The target was a DUF7738 domain-containing protein from Herbaspirillum, possibly just one domain of it: MQEHIITSYVGVGPLKFGMTRDEVHQILGEPLSVDKSWCSEELTEYWSENGLQLTYSETDERLLEISLYPNLQNVQLNGLKLFEVPGRYAFKVLHDWDDAPLAIAGATIFLKLGLAAGGFLHDDDDDKAIAVFAKGRWDDFA

The starting binder was an antibody Fv: VH: QVQLQHSGGGLEQPGGSLRISCAASGFIPGNRGSSWVRQAPGKGLQWVSTIDGHLGSTHYADSVRGRFTVSRDTSKNMVYLQMNSLRVEDTALYYCVKEQNRDLFWGQGTLVTVSS VL: DIQMTQSPATLSVSPGETVTLSCRASQSISRYLAWYRHKAGQAPMILVSGASDRQSGAPARFSGSGYGTEFTLTITSLQSEDFAVYYCLQLNNNIMTFGQGTKVEVK

In silico complex, binder last:
């Protein structure tokens, strides 16, 4: 994948929420690794040298979250290239598009945009992350 | 082959600041969670802080909240703990702990001593 | 906050014995409990995760069980390296909670 166009609550490029692992693998090939965290039954698959991480639901292993990191090219929402502009600028534009985000544990959840952002306001450590999520994943925090 | 290499420990005065760090190597690719755990002399293990793998959200024990800041640099596989407003009770061996596939891997620890 | 309580605090036993250590959570933590062995001068060694999943590198003489609030670690045929402090650890959420430890010492 050379382009990572975010469509809020739908997916990223050819990846769509609700896809099975097999459907994802037909698009991306085999992941570099697969595991579960020590506090979750949700499966995560990894591609692109820590650039792309896909999380699947516990019950039926359907794609519910796509995590994007700065070594990916052309990560964009509505024409904004999220990792190719200064982090504070990207964050301001996201906040202009959703003026009532949730702040939780150092991350910002933009429910109107279907994504969460971390690390965009860190001047000294540019450790940006974007998690694009399926409808309903974060609603209980609103 | 998995290794967690500590640096940055040492001696500091109460009220001072210190930054400790942990370099990870040999892990399977993926942005995974990392934690700091400490052991004061003659005491048990105490959780200090966690930074999650997905968004880098941060979590702190009550005893350090507002004084310590956990951070990471995923391109360098580094985890940091910035310790401000140090107290004598922060004296401990500090372990970096990193998750992989439902296992927790521990570094050798770095000693932080806070005394006047 | 979840509290983890280990018993007994100290256990005096001979090599070759079988021992059982207990850990209780103040509220249900499902299966999300790990057991560690900590010898002085060494990093803690994981033995069991997920209450009963023995980790690679942990000797077969270690086994864990439990669910909810009550958990046990059983060590069959105790070896010289098993005289150490054992911790249970709650692994539910991004917060880690350790028990106070059980010291297993030679009689």
């Amino acid at each position: 994948m050379q382009e990572h166009i975010i469509t809020s609550y739908v997916g990223v490029g050819p990846l769509k929420f609700g896809m099975t692992r097999d459907e994802v693998h037909q698009i991306l090939g085999e992941p570099l690794s697969v595991d579960k965290s020590w506090c979750s039954e949700e499966l995560t698959e990894y591609w692109s040298e820590n650039g792309l991480q896909l999380t699947y639901s516990e019950t039926d292993e359907r794609l519910l979250e796509i995590s994007l990191y700065p070594n990916l090219q052309n990560v964009q929402l509505n024409g904004l290239k999220l990792f190719e502009v200064p982090g504070r600028y990207a964050f301001k534009v996201l906040h202009d598009w959703d003026d009532a985000p949730l702040a939780i544990a150092g991350a910002t959840i933009f429910l109107k945009l279907g994504l969460a952002a971390g690390g965009f306001l860190h001047d000294d450590d540019d450790d940006k992350a974007i998690a694009v999520f399926a409808k309903g994943r974060w609603d209980d925090f609103a | 082959q998995v290794q967690l290499q500590h640096s940055g420990g040492g001696l500091e005065q109460p009220g001072g600041s210190l930054r400790i760090s942990c370099a990870a190597s040999g892990f399977i690719p993926g942005n995974r969670g990392s934690s700091w755990v400490r052991q004061a002399p003659g005491k048990g293990l105490q959780w200090v802080s966690t930074i999650d793998g997905h968004l880098g959200s941060t979590h702190y024990a009550d005893s350090v909240r507002g004084r310590f800041t956990v951070s990471r640099d995923t391109s360098k596989n580094m985890v940091y703990l910035q310790m401000n407003s140090l107290r004598v009770e922060d004296t401990a061996l500090y372990y970096c702990v990193k998750e992989q596939n439902r296992d927790l891997f521990w570094g050798q620890g770095t000693l932080v001593t806070v005394s006047s | 906050d979840i509290q983890m309580t280990q018993s007994p605090a100290t256990l005096s036993v001979s090599p070759g014995e079988t021992v059982t250590l207990s850990c209780r959570a103040s509220q249900s933590i499902s299966r999300y409990l790990a057991w560690y062995r900590h010898k002085a001068g060494q990093a803690p060694m994981i033995l069991v995760s997920g209450a009963s999943d023995r980790q690679s590198g942990a000797p077969a003489r270690f086994s864990g069980s439990g669910y909810g609030t009550e958990f046990t670690l059983t060590i069959t045929s105790l070896q010289s390296e098993d005289f150490a402090v054992y911790y249970c650890l709650q692994l539910n959420n991004n917060i880690m909670t350790f028990g106070q430890g059980t010291k297993v010492e030679v009689k």

Let's begin with the site. It combined a strand running from L32 to S37, a loop bearing W38 and C39, acidic residues such as D35, E41 and E65, and an alanine-rich patch around A116. Target residues have no prefix, while the binder's heavy and light chains take H: and L:, each numbered sequentially. Every structure and binding outcome you'll meet was computed, not measured.

The first mutant combined I to K at position H:28 with N to D at position H:101. Compared with the starting design, it showed a gain in predicted affinity. In CDR-H1, the lysine kept isoleucine's contact with S33 and added a hydrogen bond to the V34 backbone. In CDR-H3, the aspartate gained a hydrogen bond to the K36 backbone, despite lying near the like-charged D35. Either new bond to the strand may have helped. This became the current lead.

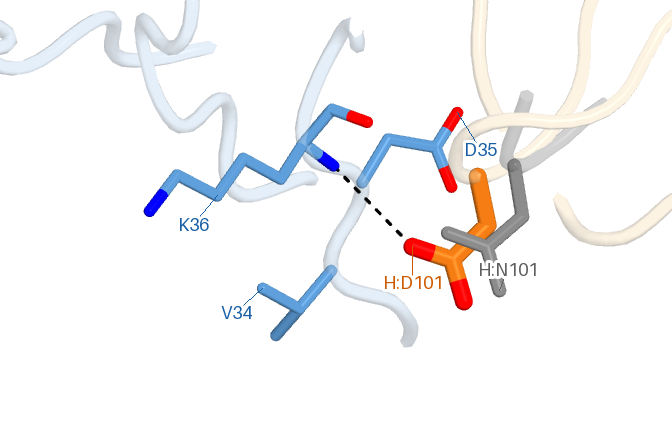
N to D at position H:101 beside V34, D35 and K36, with the old side chain gray, the new one orange and target residues blue. Only one of the repeated predictions is pictured each time, with dashes for its possible hydrogen bonds; the discussion ignores those that don't recur across predictions.

Onto that lead went G to A at position H:33 and L to E at position L:89. Predicted binding improved. Neither new residue touched the target steadily, and L:89, in CDR-L3, actually gave up its contact with W38. Elsewhere, though, L:Y32 now packed against W38 and hydrogen-bonded to E41, and the H:G30 backbone bonded to N50. The benefit was perhaps indirect, through loop positioning. Carrying both pairs of mutations, this became the current lead.

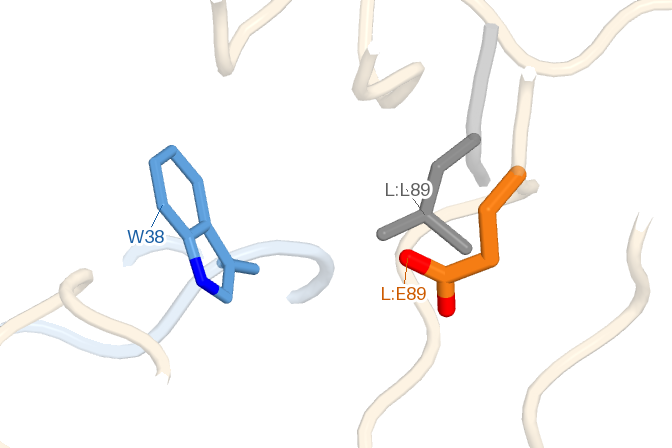
L to E at position L:89, with W38.

Next came L to F at position H:55 with E to S at position H:99. These made a far poorer predicted binder than the current lead. In CDR-H2, leucine had nestled against A107, A116, A129 and A131; phenylalanine lost A129, suggesting that a flat ring suited this patch less well. H:99 only grazed W38 either way. Both mutations were dropped.

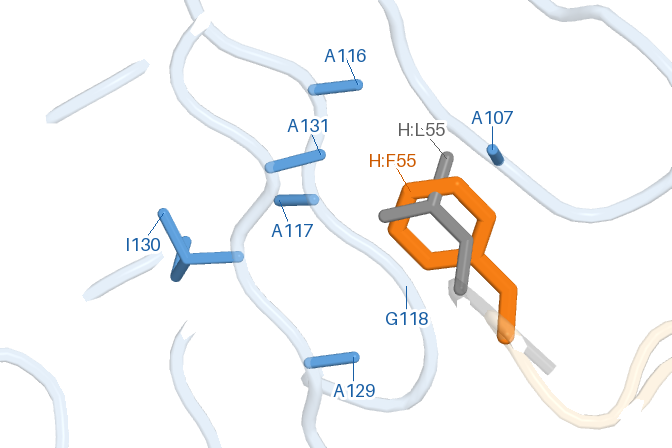
L to F at position H:55, with A107, A116, A129 and A131.

After Q to R at position H:100 and Y to A at position L:32, computed affinity stood far below the current lead's. The CDR-L1 tyrosine had lain against W38, C39 and E41 and hydrogen-bonded to E41. Alanine, with neither ring nor hydroxyl, made no steady contact. That seems the likelier cause, since H:100 merely lost a glancing touch on D35.

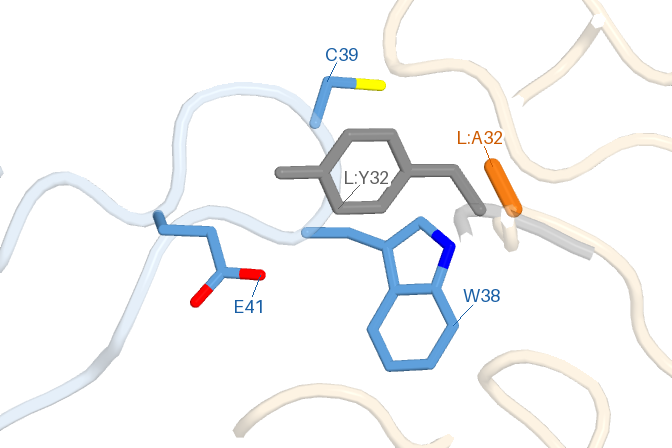
Y to A at position L:32, with W38, C39 and E41.

With S to T at position L:49 and L to W at position L:91, the modelled grip loosened sharply. Framework residue L:49 still met W38. But where the CDR-L3 leucine had packed against W38, tryptophan only brushed it and C39, and L:N93 lost its hydrogen bond to S37. The larger ring may have fitted poorly.

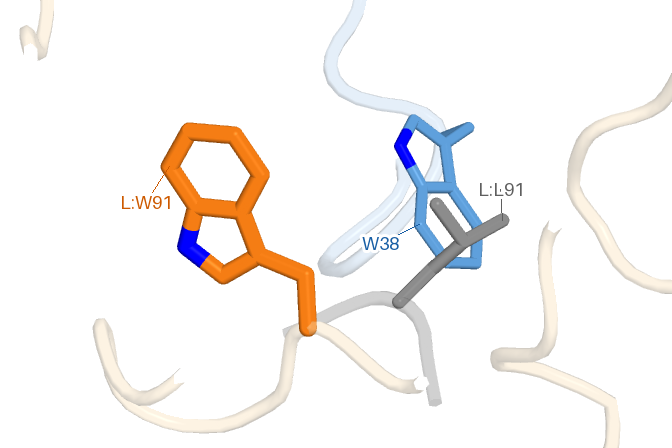
L to W at position L:91, with W38.

The interface after H to F at position H:54 and Y to F at position L:32 was predicted to be much less stable. No reliable pose emerged, so we can only reason from the lead. There, H:H54 in CDR-H2 and L:Y32 hydrogen-bonded to E65 and E41 respectively. Phenylalanine keeps a ring but cannot supply either side-chain bond.

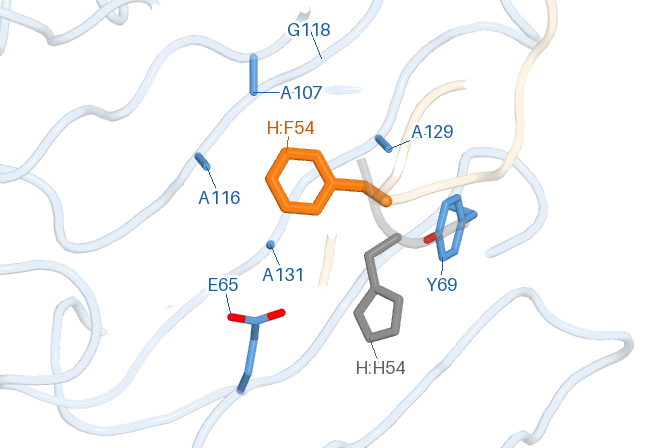
H to F at position H:54, with E65, Y69 and nearby alanines.

The mutant carrying D to N at position H:52 and R to K at position H:102 showed a large loss of predicted affinity against the current lead. H:52 had no steady contact before or after. In CDR-H3, lysine kept arginine's packing against K36 and W38 but lost the salt bridge to E41. Positive charge alone was apparently insufficient; arginine's reach and broad guanidinium group may have mattered.

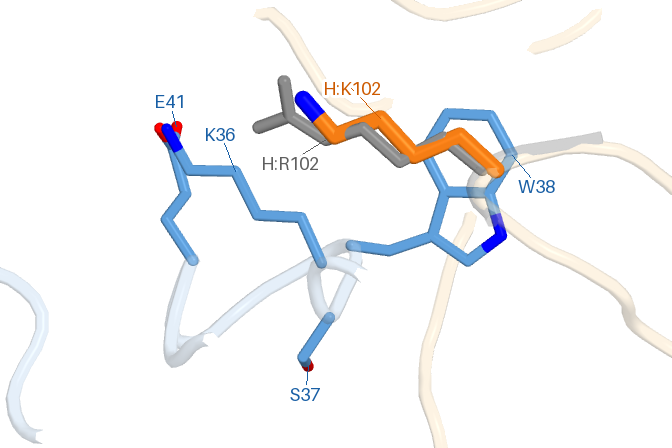
R to K at position H:102, with K36, W38 and E41.

For G to S at position H:30 with N to Q at position L:93, the prediction was weaker binding. Serine found a hydrogen bond to D35, but glycine's backbone bond to N50 disappeared. In CDR-L3, the longer glutamine rested against C39 instead of bonding to S37, and L:Y32 lost its bond to E41. The new contacts seemingly did not repay the old.

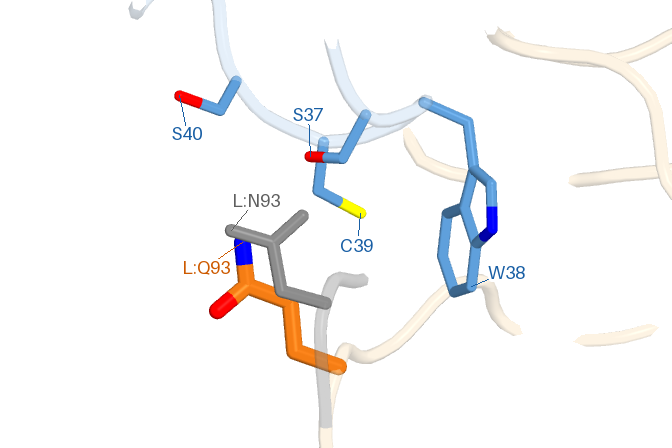
N to Q at position L:93, with S37, W38, C39 and S40.

Relative to the current lead, R to G at position H:102 and Y to L at position L:32 made a much poorer binder in the model. Glycine formed a backbone hydrogen bond with K36 but surrendered arginine's packing and salt bridge. Leucine scarcely reached C39. Notice that both positions lost their hold on W38 and E41, which plausibly explains the drop.

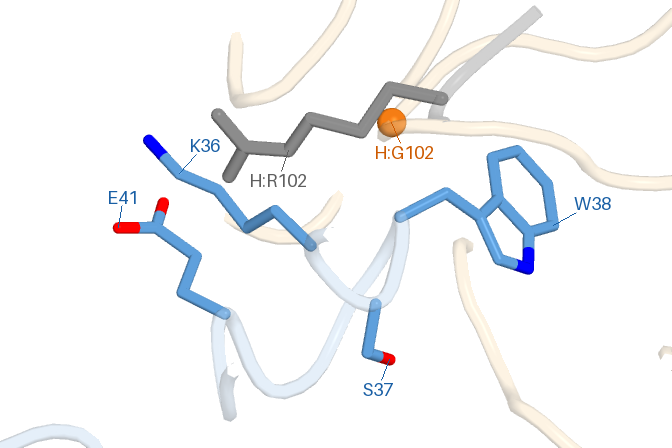
R to G at position H:102, with K36, W38 and E41.

Following G to A at position H:30 and L to I at position L:91, predicted affinity fell well below the lead's. Isoleucine still packed against W38 and added C39. Alanine, like serine earlier, lost the backbone bond to N50, and neighbouring H:K28 and H:P29 let go of their contacts with L32 and S33. Glycine may permit a CDR-H1 shape that side chains disturb.

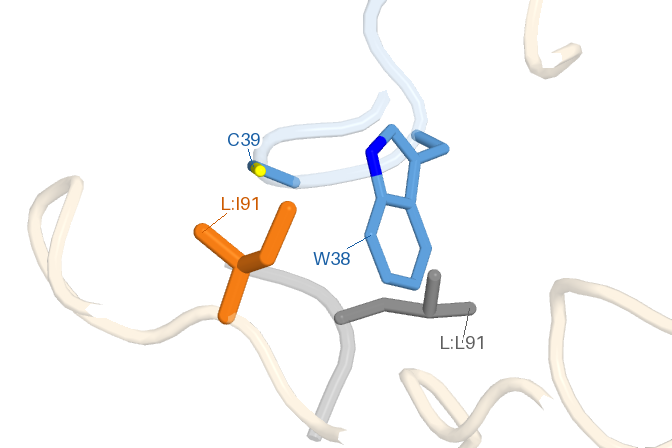
L to I at position L:91, with W38 and C39.

With H to K at position H:54 and S to D at position L:49, the computed grip loosened. Lysine kept the backbone bond to Y69, turned the E65 hydrogen bond into a salt bridge and bonded to T55, though it approached the positive R137. Meanwhile, aspartate left W38, and L:Y32 came away from W38 and E41. Those light-chain losses may have outweighed whatever lysine offered.

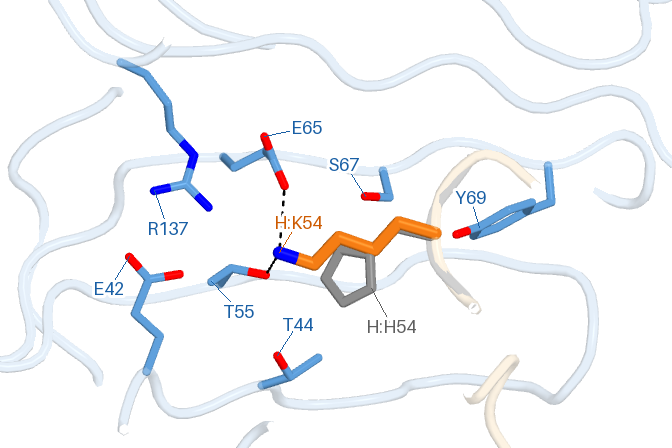
H to K at position H:54, with T55, E65, Y69 and R137.

After D to F at position H:101 and L to I at position L:91, the interface was expected to be far less stable. The model could not place this mutant with confidence. Aspartate had sat against D35 and bonded to the K36 backbone, a polar setting that probably suits phenylalanine poorly. However, the isoleucine had also appeared in an earlier failed pair.

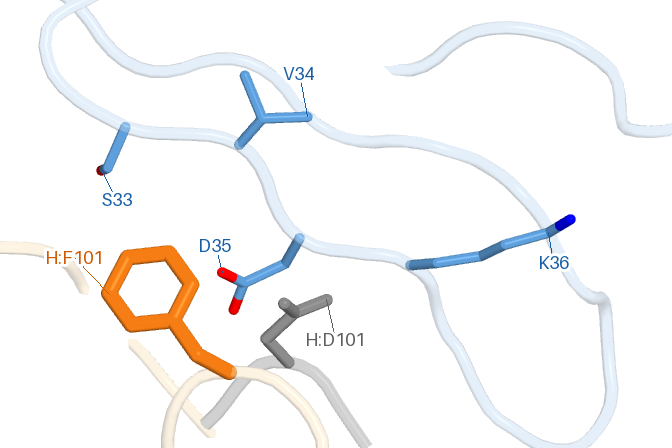
D to F at position H:101, laid onto the earlier design's pose, with S33, V34, D35 and K36.

The binder with S to K at position L:49 and N to R at position L:92 showed a loss of predicted affinity. Lysine, like aspartate before it, abandoned W38. In CDR-L3, arginine only skimmed C39, where asparagine had packed. The hydrogen bonds from L:Y32 to E41 and L:N93 to S37 also vanished, so long, charged side chains may have unsettled this corner.

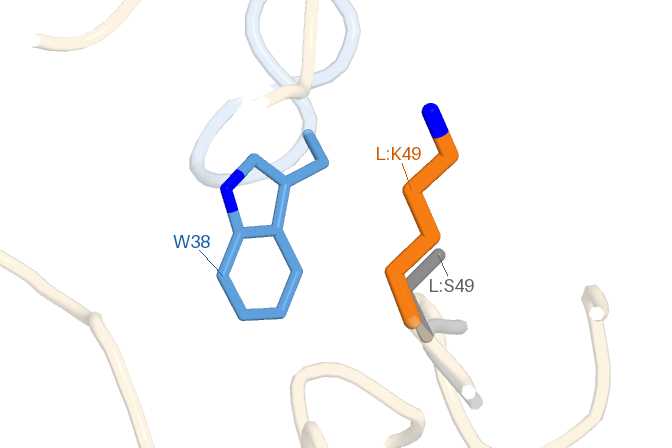
S to K at position L:49, with W38.

For L to I at position H:55 with N to S at position L:92, modelled binding weakened. Isoleucine missed A129, just as phenylalanine had, hinting that leucine's particular shape mattered. The shorter serine no longer held C39, and L:Y32 lost E41. Either side could have been responsible.

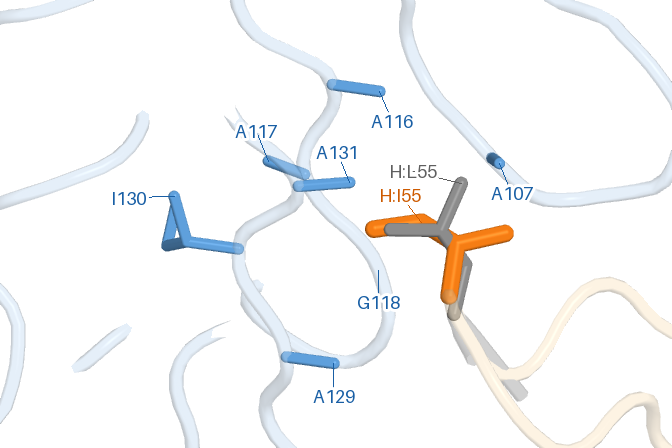
L to I at position H:55, with A107, A116, A129 and A131.

Together, R to I at position H:32 and H to F at position H:54 made a far poorer predicted binder than the current lead. There was no trustworthy pose to inspect. In the lead, the CDR-H1 arginine formed a salt bridge with D35 and the histidine bonded to E65. Hydrophobic replacements would presumably leave both acids without those partners.

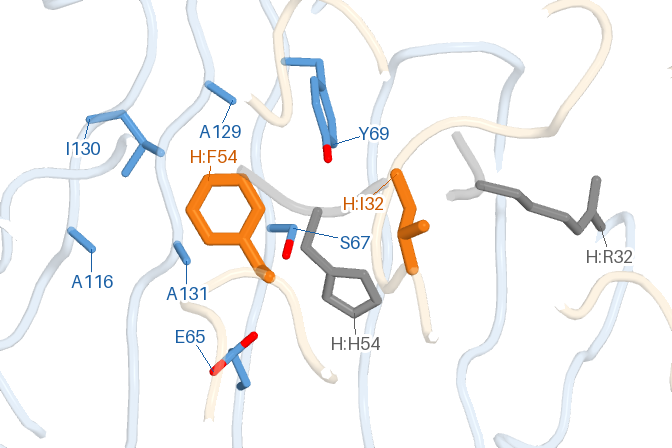
H to F at position H:54 and R to I at position H:32, with E65, S67 and Y69.

After D to F at position H:103 and R to Y at position L:31, computed affinity stood far below the lead's. In CDR-H3, phenylalanine lost aspartate's faint touch on W38. In CDR-L1, tyrosine reduced a salt bridge with E41 to a neutral hydrogen bond. The pose shifted too, breaking the bonds from H:G30 to N50 and H:D101 to K36, so the damage probably spread beyond the mutated sites.

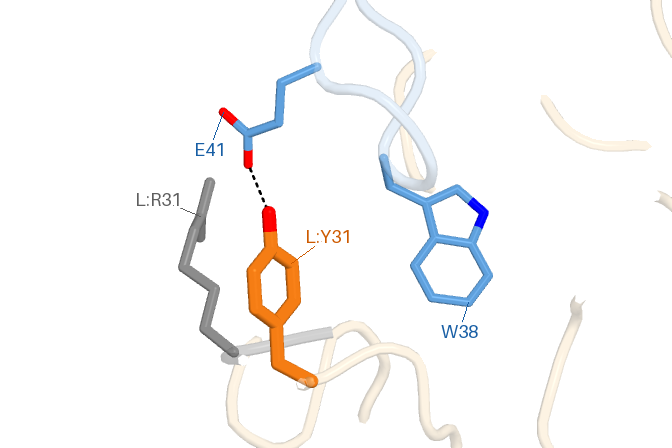
R to Y at position L:31, with W38 and E41.

With D to H at position H:101 and N to D at position L:92, the predicted grip loosened greatly. Histidine removed the like-charge pairing and hydrogen-bonded to D35 and the V34 backbone, but lost the K36 bond. Aspartate barely met C39. The binder moved, and CDR-H1 lost backbone bonds to S33, N50 and Q53. Attractive local chemistry seems to have come at the expense of the wider fit.

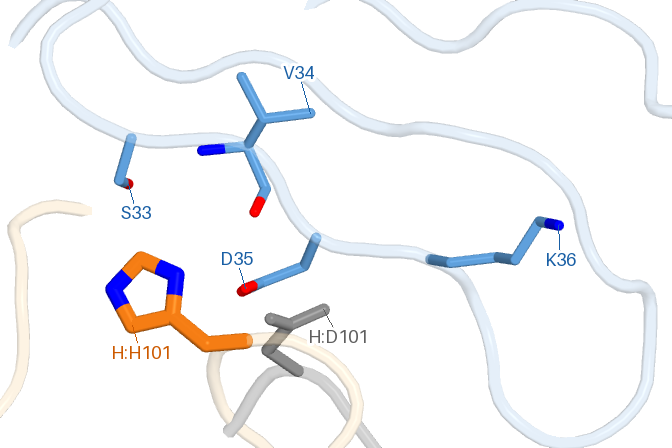
D to H at position H:101, with S33, V34, D35 and K36.

So the best design was the second mutant, carrying H:K28, H:A33, H:D101 and L:E89. It had a confidently modelled interface and was predicted to bind far better than the start: VH: QVQLQHSGGGLEQPGGSLRISCAASGFKPGNRASSWVRQAPGKGLQWVSTIDGHLGSTHYADSVRGRFTVSRDTSKNMVYLQMNSLRVEDTALYYCVKEQDRDLFWGQGTLVTVSS VL: DIQMTQSPATLSVSPGETVTLSCRASQSISRYLAWYRHKAGQAPMILVSGASDRQSGAPARFSGSGYGTEFTLTITSLQSEDFAVYYCEQLNNNIMTFGQGTKVEVK

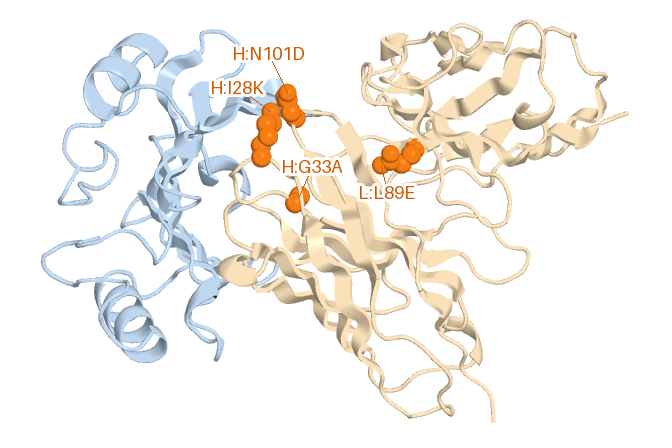
The final complex, with the target pale blue, the binder pale orange and side chains that differ from the start as orange spheres.

What does this target want? Because mutations always came in pairs, each single-position preference is an inference. Around W38, C39 and E41, the predictions favor tyrosine at L:32 for packing and hydrogen bonding, with arginines at H:102 and L:31 for salt bridges. Beside them, they favor leucine at L:91, a small neutral residue at L:49, and asparagines at L:92 and L:93.

Along the strand, they favor the pairing of H:K28 and H:D101, with H:R32 answering D35 and glycine at H:30 for the backbone bond to N50. In CDR-H2, they favor a hydrogen-bond donor such as histidine at H:54, facing E65, and leucine at H:55 on the alanine patch. Away from direct contact, they favor keeping H:A33 and L:E89 together.

The predictions argue against hydrophobic replacements for the partners of the target's acids, extra bulk at H:30 or L:91, and charge at L:49 or L:92. Above all, they disfavor buying one new contact at the cost of the hold on E41 or the backbone bonds of CDR-H1.